# Side-chain edits in a minibinder against CheX

The binder covers a patch of β-strands and adjoining loops on the bacterial chemotaxis protein CheX. This surface offers nonpolar side chains for packing and exposed backbone groups for hydrogen bonding.

Target sequence: MELSNTSTLDFTKLFARATRDVIQDTTGQQIEVSKSAMSISGIQMIGEIGTFVSFKGDYSGIMVLNFEGAAALEIVVNSLIKMGLPEEDTPKHHSSDEVIGSMGELANQVVGRCRSLVEEKFDLSASAHIPSVVPIGVPIALTMATRNPAQLECVRVSFSTEKRNRFYMELALEPMLLSPLNV

Starting 64-residue binder: MSNAERFRIASENPAMRAVMENFIAGLPGIDITVERTDEGLLVLNVQDRRTGSSLRVRELPRRR

Predicted complex (target, then binder):
């Protein structure tokens, strides 16, 4: 198994697939995924609803999902309708506690699927903290570094909902050959 | 200034709070610095001396 740029791309493909599949499974809708990942200079929380998860173990890093408010609302509404809730009883605004709570459950499902796919394909495991879900006010940018001089490789994958609302997955993984040794 | 006070200042931004709670909370042996740019934007620097890892979290300018 390669633990270089190829490994980062392989993880990115699995994480993007997990994200799409979980959202499609929970909502019954189609989610379009960009054909390629974009290299980015650092992780950003710039949407209206954000999720933040860190991983530690055989691999380590950060995953962020950034949602337009309309995308978060569409996803949560559709998931509730699929569960049997009448549309008139669904939330009306992305800032509601119900949307935030549902996005937390969704993020946890995405994380679990990501970890499962990585373990299945690479026989690697990592623990993950419970995802944090927040309304993003003032946006932030994150840079993470290890004792090795190599910069974390950061990538973004774009997604579109059926109503053409946007969300993004951003992933930063430490190179496994360069960073798994901790004191 | 104590790490608890630095954490409280950074927690005024919900996104920074999420990073602190998800990634930083409970780690022993970390050093935190908090500063503001000339434009008043927060910059949080966290170094974990145990692992050698560091995290820099900064607010971005709003677009109008």
């Amino acid at each position: 198994m390669e633990l270089s740029n190829t490994s980062t791309l392989d993880f990115t493909k699995l994480f993007a697939r997990a994200t799409r599949d979980v959202i499609q499974d929970t909502t019954g809708q189609q989610i379009e995924v960009s054909k390629s990942a974009m290299s980015i200079s650092g992780i950003q929380m710039i949407g209206e609803i954000g999720t933040f998860v860190s991983f530690k173990g055989d691999y380590s890093g950060i995953m962020v999902l950034n949602f337009e408010g309309a995308a978060a609302l569409e996803i949560v509404v559709n998931s509730l309708i699929k569960m049997g809730l009448p549309e008139e009883d669904t939330p009306k605004h992305h800032s509601s506690d119900e949307v935030i709570g549902s996005m937390g459950e969704l993020a946890n499902q995405v994380v679990g699927r990501c970890r499962s796919l990585v373990e299945e394909k690479f026989d690697l495991s990592a623990s993950a903290h419970i995802p944090s879900v927040v309304p993003i006010g003032v946006p932030i940018a994150l840079t993470m570094a290890t004792r090795n001089p190599a910069q974390l490789e950061c990538v973004r994958v774009s997604f579109s909902t059926e109503k053409r609302n946007r969300f993004y997955m951003e992933l930063a993984l430490e190179p496994m050959l360069l960073s798994p040794l901790n004191v | 200034m104590s790490n608890a006070e630095r954490f409280r200042i950074a927690s005024e931004n919900p996104a920074m709070r999420a990073v602190m709670e998800n990634f930083i909370a409970g780690l022993p042996g970390i050093d935190i610095t908090v500063e503001r740019t000339d434009e008043g934007l927060l910059v949080l620097n966290v170094q974990d001396r145990r692992t050698g890892s560091s995290l820099r979290v900064r607010e971005l300018p709003r677009r109008r």

All structures here, and all judgments of whether an edit helps or harms binding, are computed rather than measured. Each step edits the reference, meaning the best design so far. Residues belong to the binder unless assigned to CheX.

## Step 1

The edits are alanine 15 to lysine, phenylalanine 23 to leucine and arginine 58 to alanine. In helix 2, Ala15 touches CheX Met45 and Ile140, and Phe23 touches CheX Phe52, Ser54 and Met144. Arg58, in strand 3, pairs with CheX Ala141.

This binder is predicted to engage CheX far less tightly than the reference does. No reliable placement emerges, so crowding by lysine and lost aromatic packing are only possible causes.

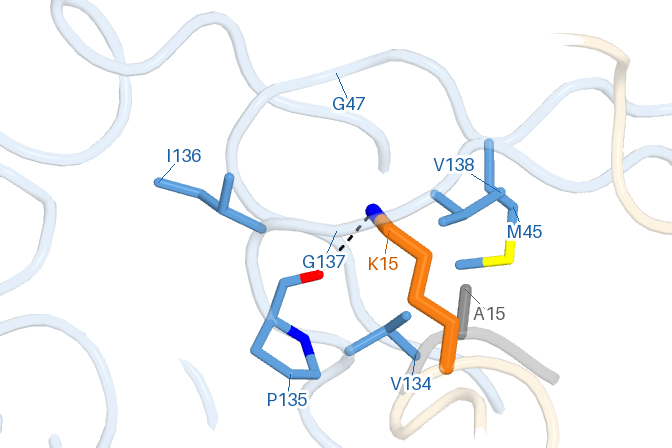
Alanine 15 to lysine near CheX Met45, Val134 and Val138, with the old side chain gray, the new one orange and target residues blue. In every panel, a dashed line is a polar contact in that particular model; the description keeps to bonds found in a majority of the models.

## Step 2

Changing asparagine 13 to threonine and arginine 56 to glutamate alters a loop residue hydrogen-bonded to the CheX Val138 backbone and a strand residue paired with CheX Thr143.

The predicted interaction is roughly preserved, and the reference stays. Thr13 rests against CheX Val138, while Glu56 keeps the pairing, which requires only backbone atoms.

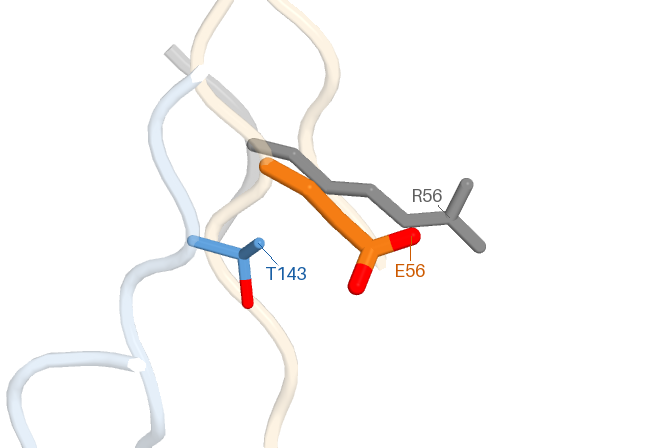
Arginine 56 to glutamate beside CheX Thr143.

## Step 3

The edits are threonine 51 to tyrosine and arginine 58 to glutamate. Loop residue Thr51 makes a backbone hydrogen bond to CheX Arg147; Arg58 both pairs with and lies against CheX Ala141.

The computed affinity exceeds that of the reference, and both edits carry forward. Tyr51 only grazes CheX Arg147, Glu58 keeps just the pairing, and Asn22 gains contact with CheX His129. These contacts do not clearly explain the gain.

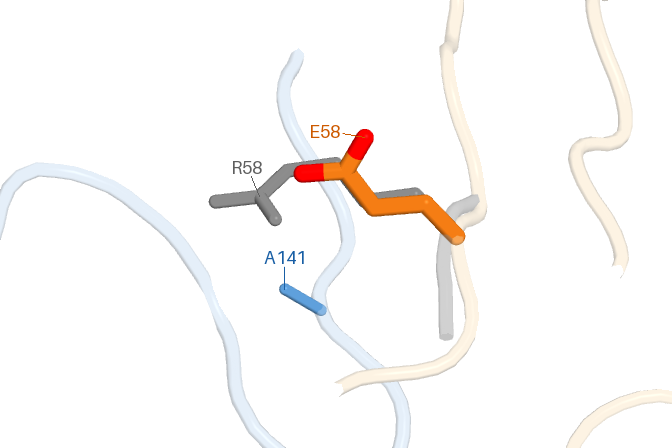
Arginine 58 to glutamate beside CheX Ala141.

## Step 4

This step changes phenylalanine 23 to leucine and valine 46 to isoleucine. Phe23 contacts CheX Phe52, Ser54 and Ile62, while Val46, in strand 2, meets CheX Leu178.

Predicted binding favors the reference. Leu23 reaches only CheX Phe52, and Ile46 has no lasting contact, so lost packing at either site could be responsible.

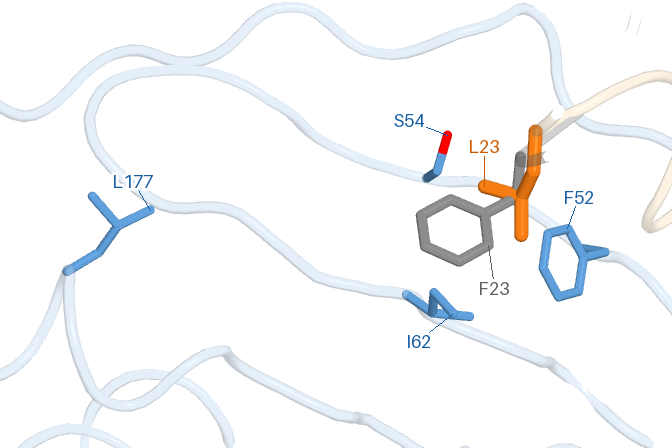
Phenylalanine 23 to leucine near CheX Phe52, Ser54 and Ile62.

## Step 5

The edits are asparagine 22 to leucine and tyrosine 51 to threonine. From helix 2, Asn22 hydrogen-bonds to the CheX backbone at Phe52, Ser54 and Ile130, and to the side chains of CheX Ser54 and His129. Tyr51 grazes CheX Arg147.

The modelled complex is far less stable than the reference. Thr51 keeps the marginal contact. Leu22 still touches CheX Phe52 and His129 but loses the hydrogen bonds, probably leaving polar groups without partners. Arg62 also loses its bond to CheX Gly137.

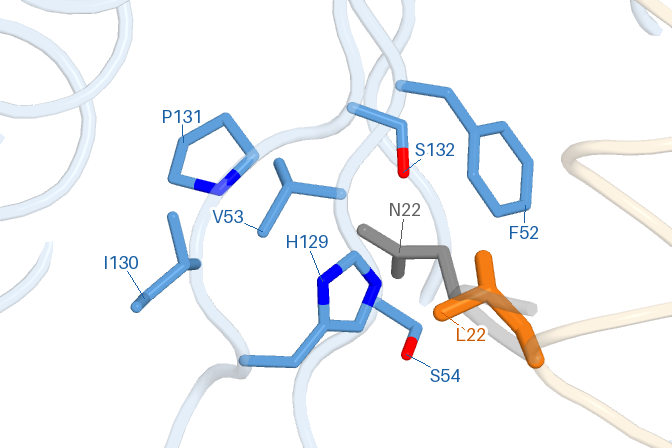
Asparagine 22 to leucine among CheX Phe52, Ser54, His129 and Ile130.

## Step 6

Changing asparagine 22 to arginine and tyrosine 51 to threonine involves the same polar network and marginal loop contact.

This binder is expected to hold CheX less tightly than the reference does. Arg22 bonds to CheX His129 and Ile130, but the bonds to CheX Phe52 and Ser54 disappear, as do the contacts from positions 51 and 62. A long polar side chain apparently replaces asparagine only in part.

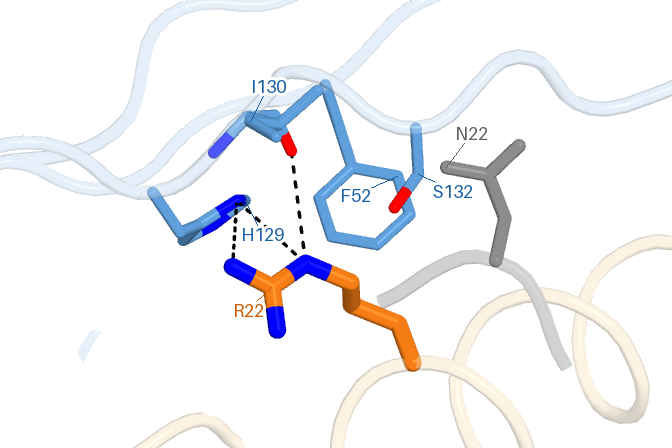
Asparagine 22 to arginine near CheX His129 and Ile130, with the old binder overlaid on the new pose.

## Step 7

The edits are alanine 18 to threonine and aspartate 48 to asparagine. Helical Ala18 lightly brushes CheX Phe52, Ser132 and Val134; Asp48, in strand 2, contacts CheX Leu178.

The predicted interaction is greatly weakened. Thr18 presses against CheX Phe52 and Val134, while Asn48 loses contact. Threonine's β-branched side chain may suit the helix poorly, but neither edit is tested alone.

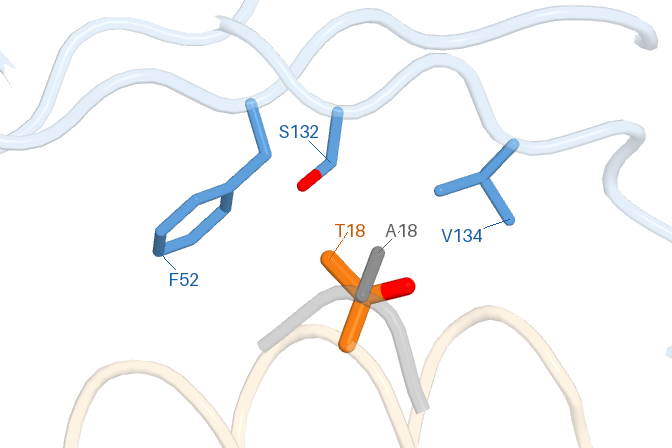
Alanine 18 to threonine beside CheX Phe52, Ser132 and Val134.

## Step 8

This step changes aspartate 48 to glutamate and glutamate 58 to arginine. Asp48 touches CheX Leu178, and Glu58 pairs with CheX Ala141.

The computed affinity surpasses that of the reference, so this variant replaces it. Arg58 adds packing against CheX Ala141, which may help, although Glu48 makes no steady contact and Leu55 loses touch with CheX Met144.

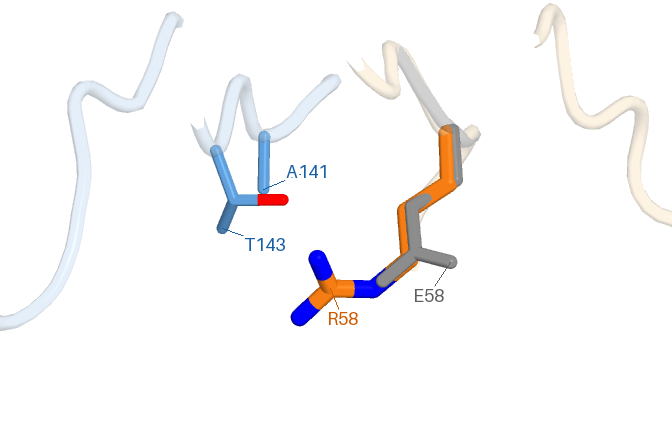
Glutamate 58 to arginine near CheX Ala141 and Thr143.

## Step 9

The edits are arginine 6 to alanine in helix 1, glutamate 48 to aspartate in strand 2 and arginine 50 to lysine in a loop. None of the old residues consistently touches CheX.

The predicted advantage goes to the variant, which becomes the reference. Ala6 stays off the target, Asp48 grazes CheX Lys56, and Lys50 grazes CheX Arg147. Along helix 2, Ala18 and Val19 gain contacts as Pro14 and Ala15 lose them, suggesting an indirect effect on how the helix sits.

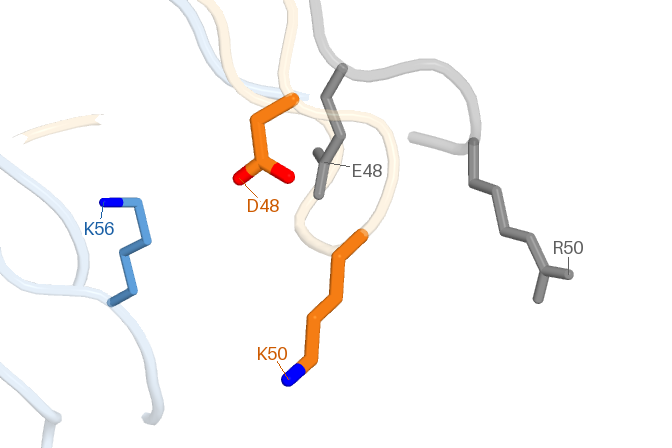
Glutamate 48 to aspartate and arginine 50 to lysine with CheX Lys56, the old binder overlaid on the new pose.

## Step 10

The edits are tyrosine 51 to glutamate and leucine 55 to tyrosine. Tyr51 now rests on CheX Lys56, and Leu55, in strand 3, on CheX Leu142 and Met144.

The modelled complex is less stable than the reference. Glu51 trades its packing for a backbone bond to CheX Arg147, Tyr55 retains only CheX Met144, and the helix contacts shift. Either edit may spoil the nonpolar fit.

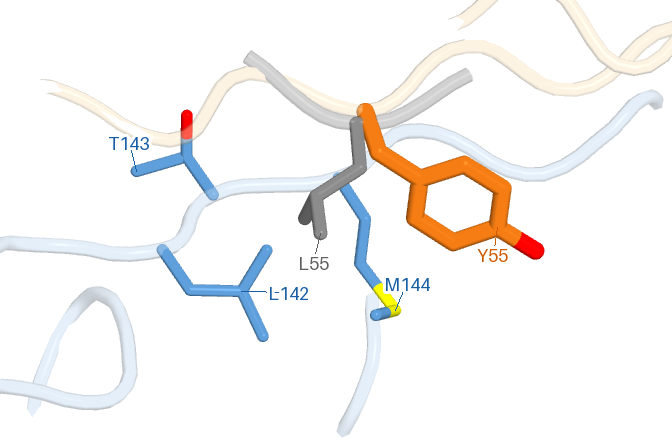
Leucine 55 to tyrosine near CheX Leu142 and Met144, with the old binder overlaid on the new pose.

## Step 11

This step changes alanine 15 to leucine and arginine 56 to proline. Ala15 skims CheX Val134 and Ile140, and Arg56 pairs with CheX Thr143.

The variant is predicted to bind far less tightly than the reference and cannot be placed with confidence. Proline lacks the amide hydrogen used in strand pairing, a plausible cause, though bulk at position 15 may also matter.

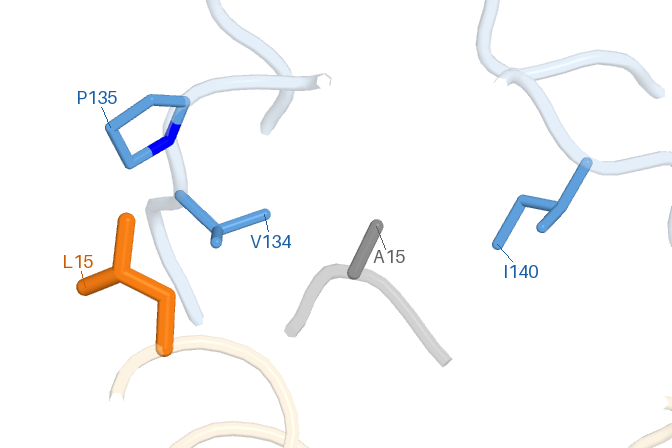
Alanine 15 to leucine near CheX Val134 and Ile140, with the variant overlaid on the earlier pose.

## Step 12

The edits are alanine 25 to aspartate and arginine 56 to glutamate. Loop residue Ala25 touches CheX His129 and bonds to it through its own backbone; Arg56 pairs with CheX Thr143.

The computed interaction is essentially preserved, and neither edit is kept. Both positions retain their partners, which probably explains the tolerance. A new salt bridge from Asp48 to CheX Lys56 brings no evident net gain.

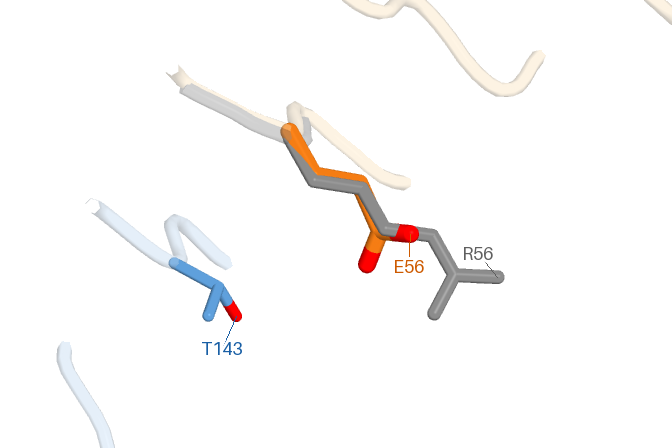
Arginine 56 to glutamate next to CheX Thr143.

## Step 13

Changing glycine 26 to tyrosine and aspartate 48 to glutamate alters residues in faint contact with CheX His129 and Lys56, respectively.

The predicted affinity trails that of the reference. Tyr26 lies against CheX His129, but Glu48 disengages, and Ala18 and Val19 lose contacts while Ala15 and Asn22 gain some. The loop may need glycine's flexibility, or position 48 may influence the seating of the helix.

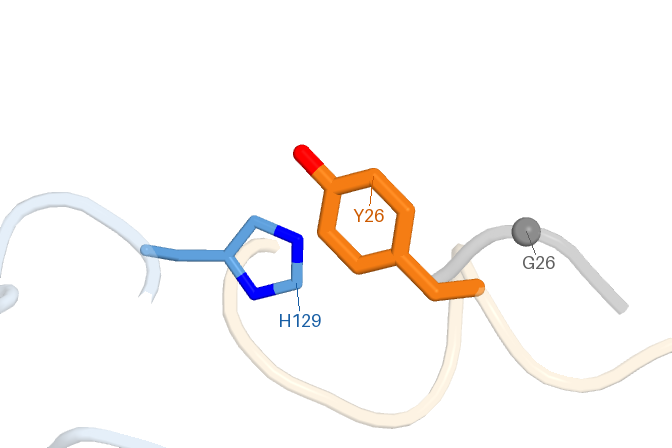
Glycine 26 to tyrosine beside CheX His129, with the old binder overlaid on the new pose.

## Step 14

The edits are asparagine 22 to serine and valine 57 to alanine. Asn22 now bonds to CheX Ser54, Ile130 and Ser132; Val57, in strand 3, sits against CheX Ile140 and Leu142.

Predicted binding strongly favors the reference. Of those bonds, Ser22 keeps only the one to CheX Ser132, and Ala57 scarcely reaches its partners. Both side chains seem too short.

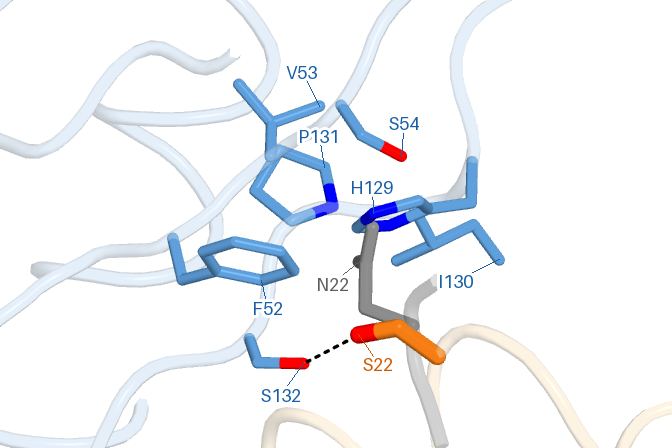
Asparagine 22 to serine among CheX Phe52, Ser54, Ile130 and Ser132.

## Step 15

This step changes alanine 18 to isoleucine, alanine 25 to serine and arginine 62 to tyrosine. Ala18 contacts CheX Ser132 and Val134, Ala25 meets CheX His129, and loop residue Arg62 now lacks a steady partner.

The modelled complex is about equally stable, so the reference stands. Ser25 keeps its partner, and Tyr62 gains CheX Pro139, perhaps offsetting hydrogen bonds lost at positions 18, 22 and 23. Ile18 still fits against CheX Val134, so β-branching alone seems insufficient to explain step 7.

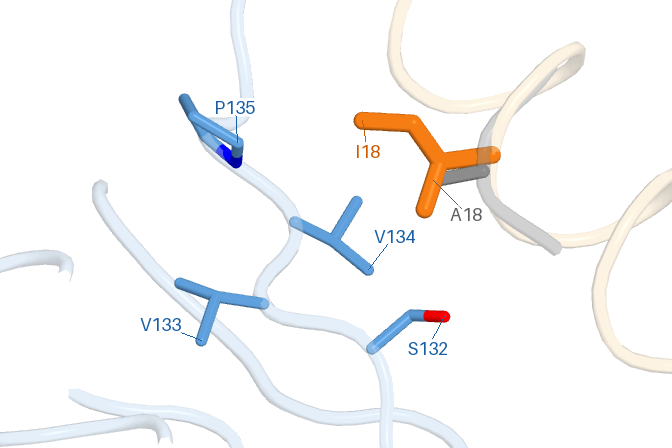
Alanine 18 to isoleucine near CheX Ser132 and Val134.

## Step 16

The edits are asparagine 22 to isoleucine, within the polar network, and tyrosine 51 to tryptophan, where the old ring lies on CheX Lys56.

This binder is expected to engage CheX far less tightly than the reference does. Ile22 touches CheX Phe52 without hydrogen bonding, and Trp51 merely brushes CheX Arg147. Lost polar bonds are again a likely contributor.

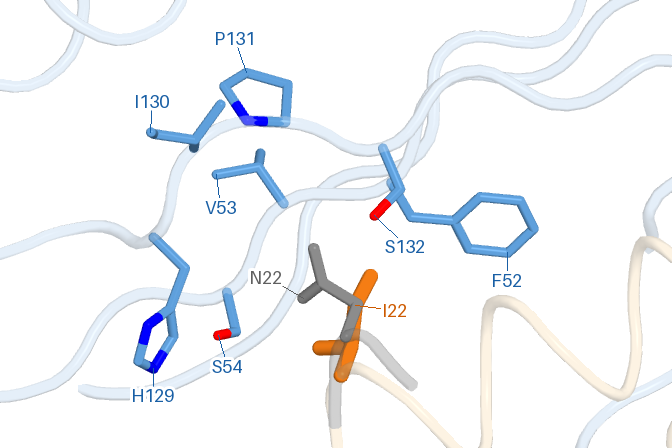
Asparagine 22 to isoleucine among CheX Phe52, Ser54, Ile130 and Ser132.

## Step 17

In strand 3, the edits are leucine 55 to glutamine and arginine 58 to tryptophan. Leu55 covers CheX Leu142 and Met144, and Arg58 pairs with CheX Ala141.

The predicted interaction is greatly weakened. With no dependable model of the complex, the cause is uncertain: glutamine may suit the nonpolar patch poorly, or tryptophan may be too bulky.

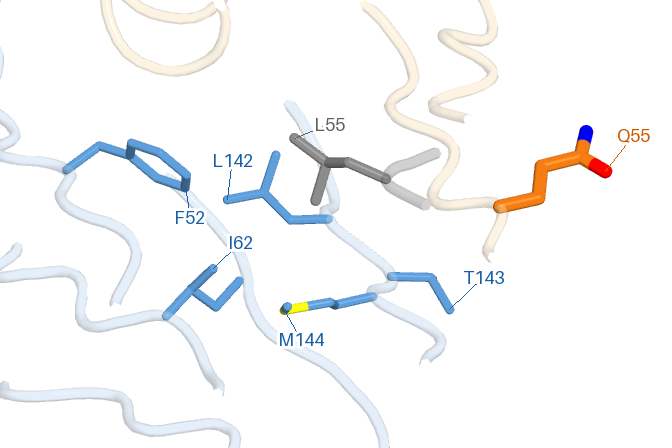
Leucine 55 to glutamine near CheX Leu142 and Met144, with the variant overlaid on the earlier pose.

## Step 18

The edits are serine 54 to glycine and glutamate 59 to aspartate, both in strand 3. Ser54 pairs with CheX Ala145, and Glu59 touches CheX Val138.

The computed affinity falls far below that of the reference. Both contacts persist, but Arg49 and Gly52 lose their bonds to CheX Arg147, and Val19 leaves CheX Met45. Glycine's flexibility may loosen the strand, though aspartate is also a poor strand former.

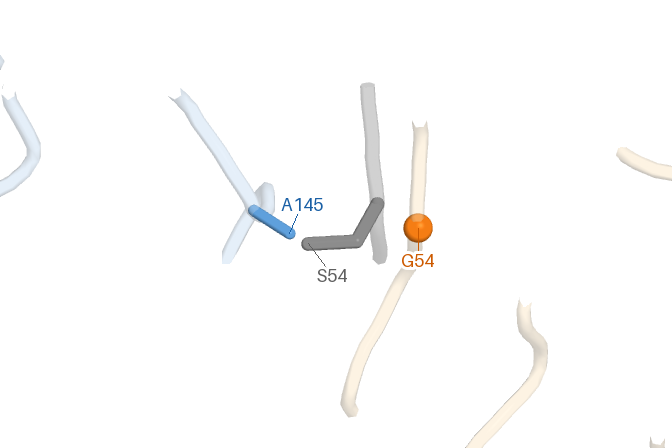
Serine 54 to glycine opposite CheX Ala145.

## What CheX asks of a binder

The best design comes from step 9, with predicted binding far better than that of the start. Its net edits are arginine 6 to alanine, arginine 50 to lysine and threonine 51 to tyrosine, none tested alone.

Final sequence: MSNAEAFRIASENPAMRAVMENFIAGLPGIDITVERTDEGLLVLNVQDRKYGSSLRVRELPRRR

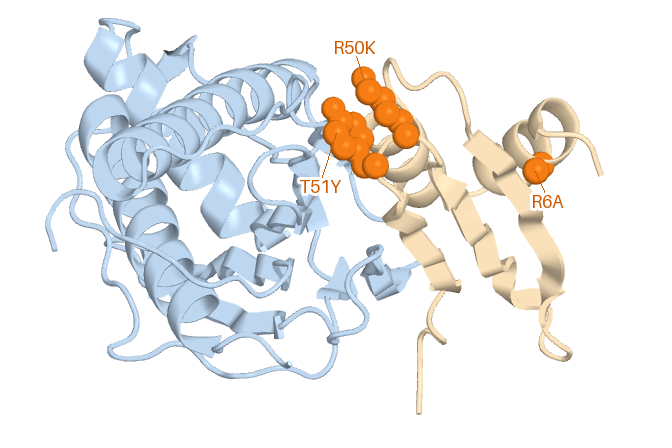
The final complex, with CheX pale blue, the binder pale orange and side chains that differ from the start as orange spheres.

The predictions favor a binder strand paired along CheX Pro139 to Arg147, with nonpolar Leu55, Val57 and Leu60 covering CheX Ile140, Leu142 and Met144. In the helix, they favor Val19 against CheX Phe52, an aromatic residue at 23 and a compact amide at 22 that bridges CheX Ser54, Ile130 and Ser132. Every variant replacing Asn22 fares worse, although each carries a second edit. Tyr51 adds packing against CheX Lys56.

Position 56 tolerates charge reversal, and position 25 accepts small polar residues. The combined edits argue against proline or added glycine in the pairing strand, polar or undersized side chains on its nonpolar face, bulk at position 15 and purely nonpolar residues at position 22.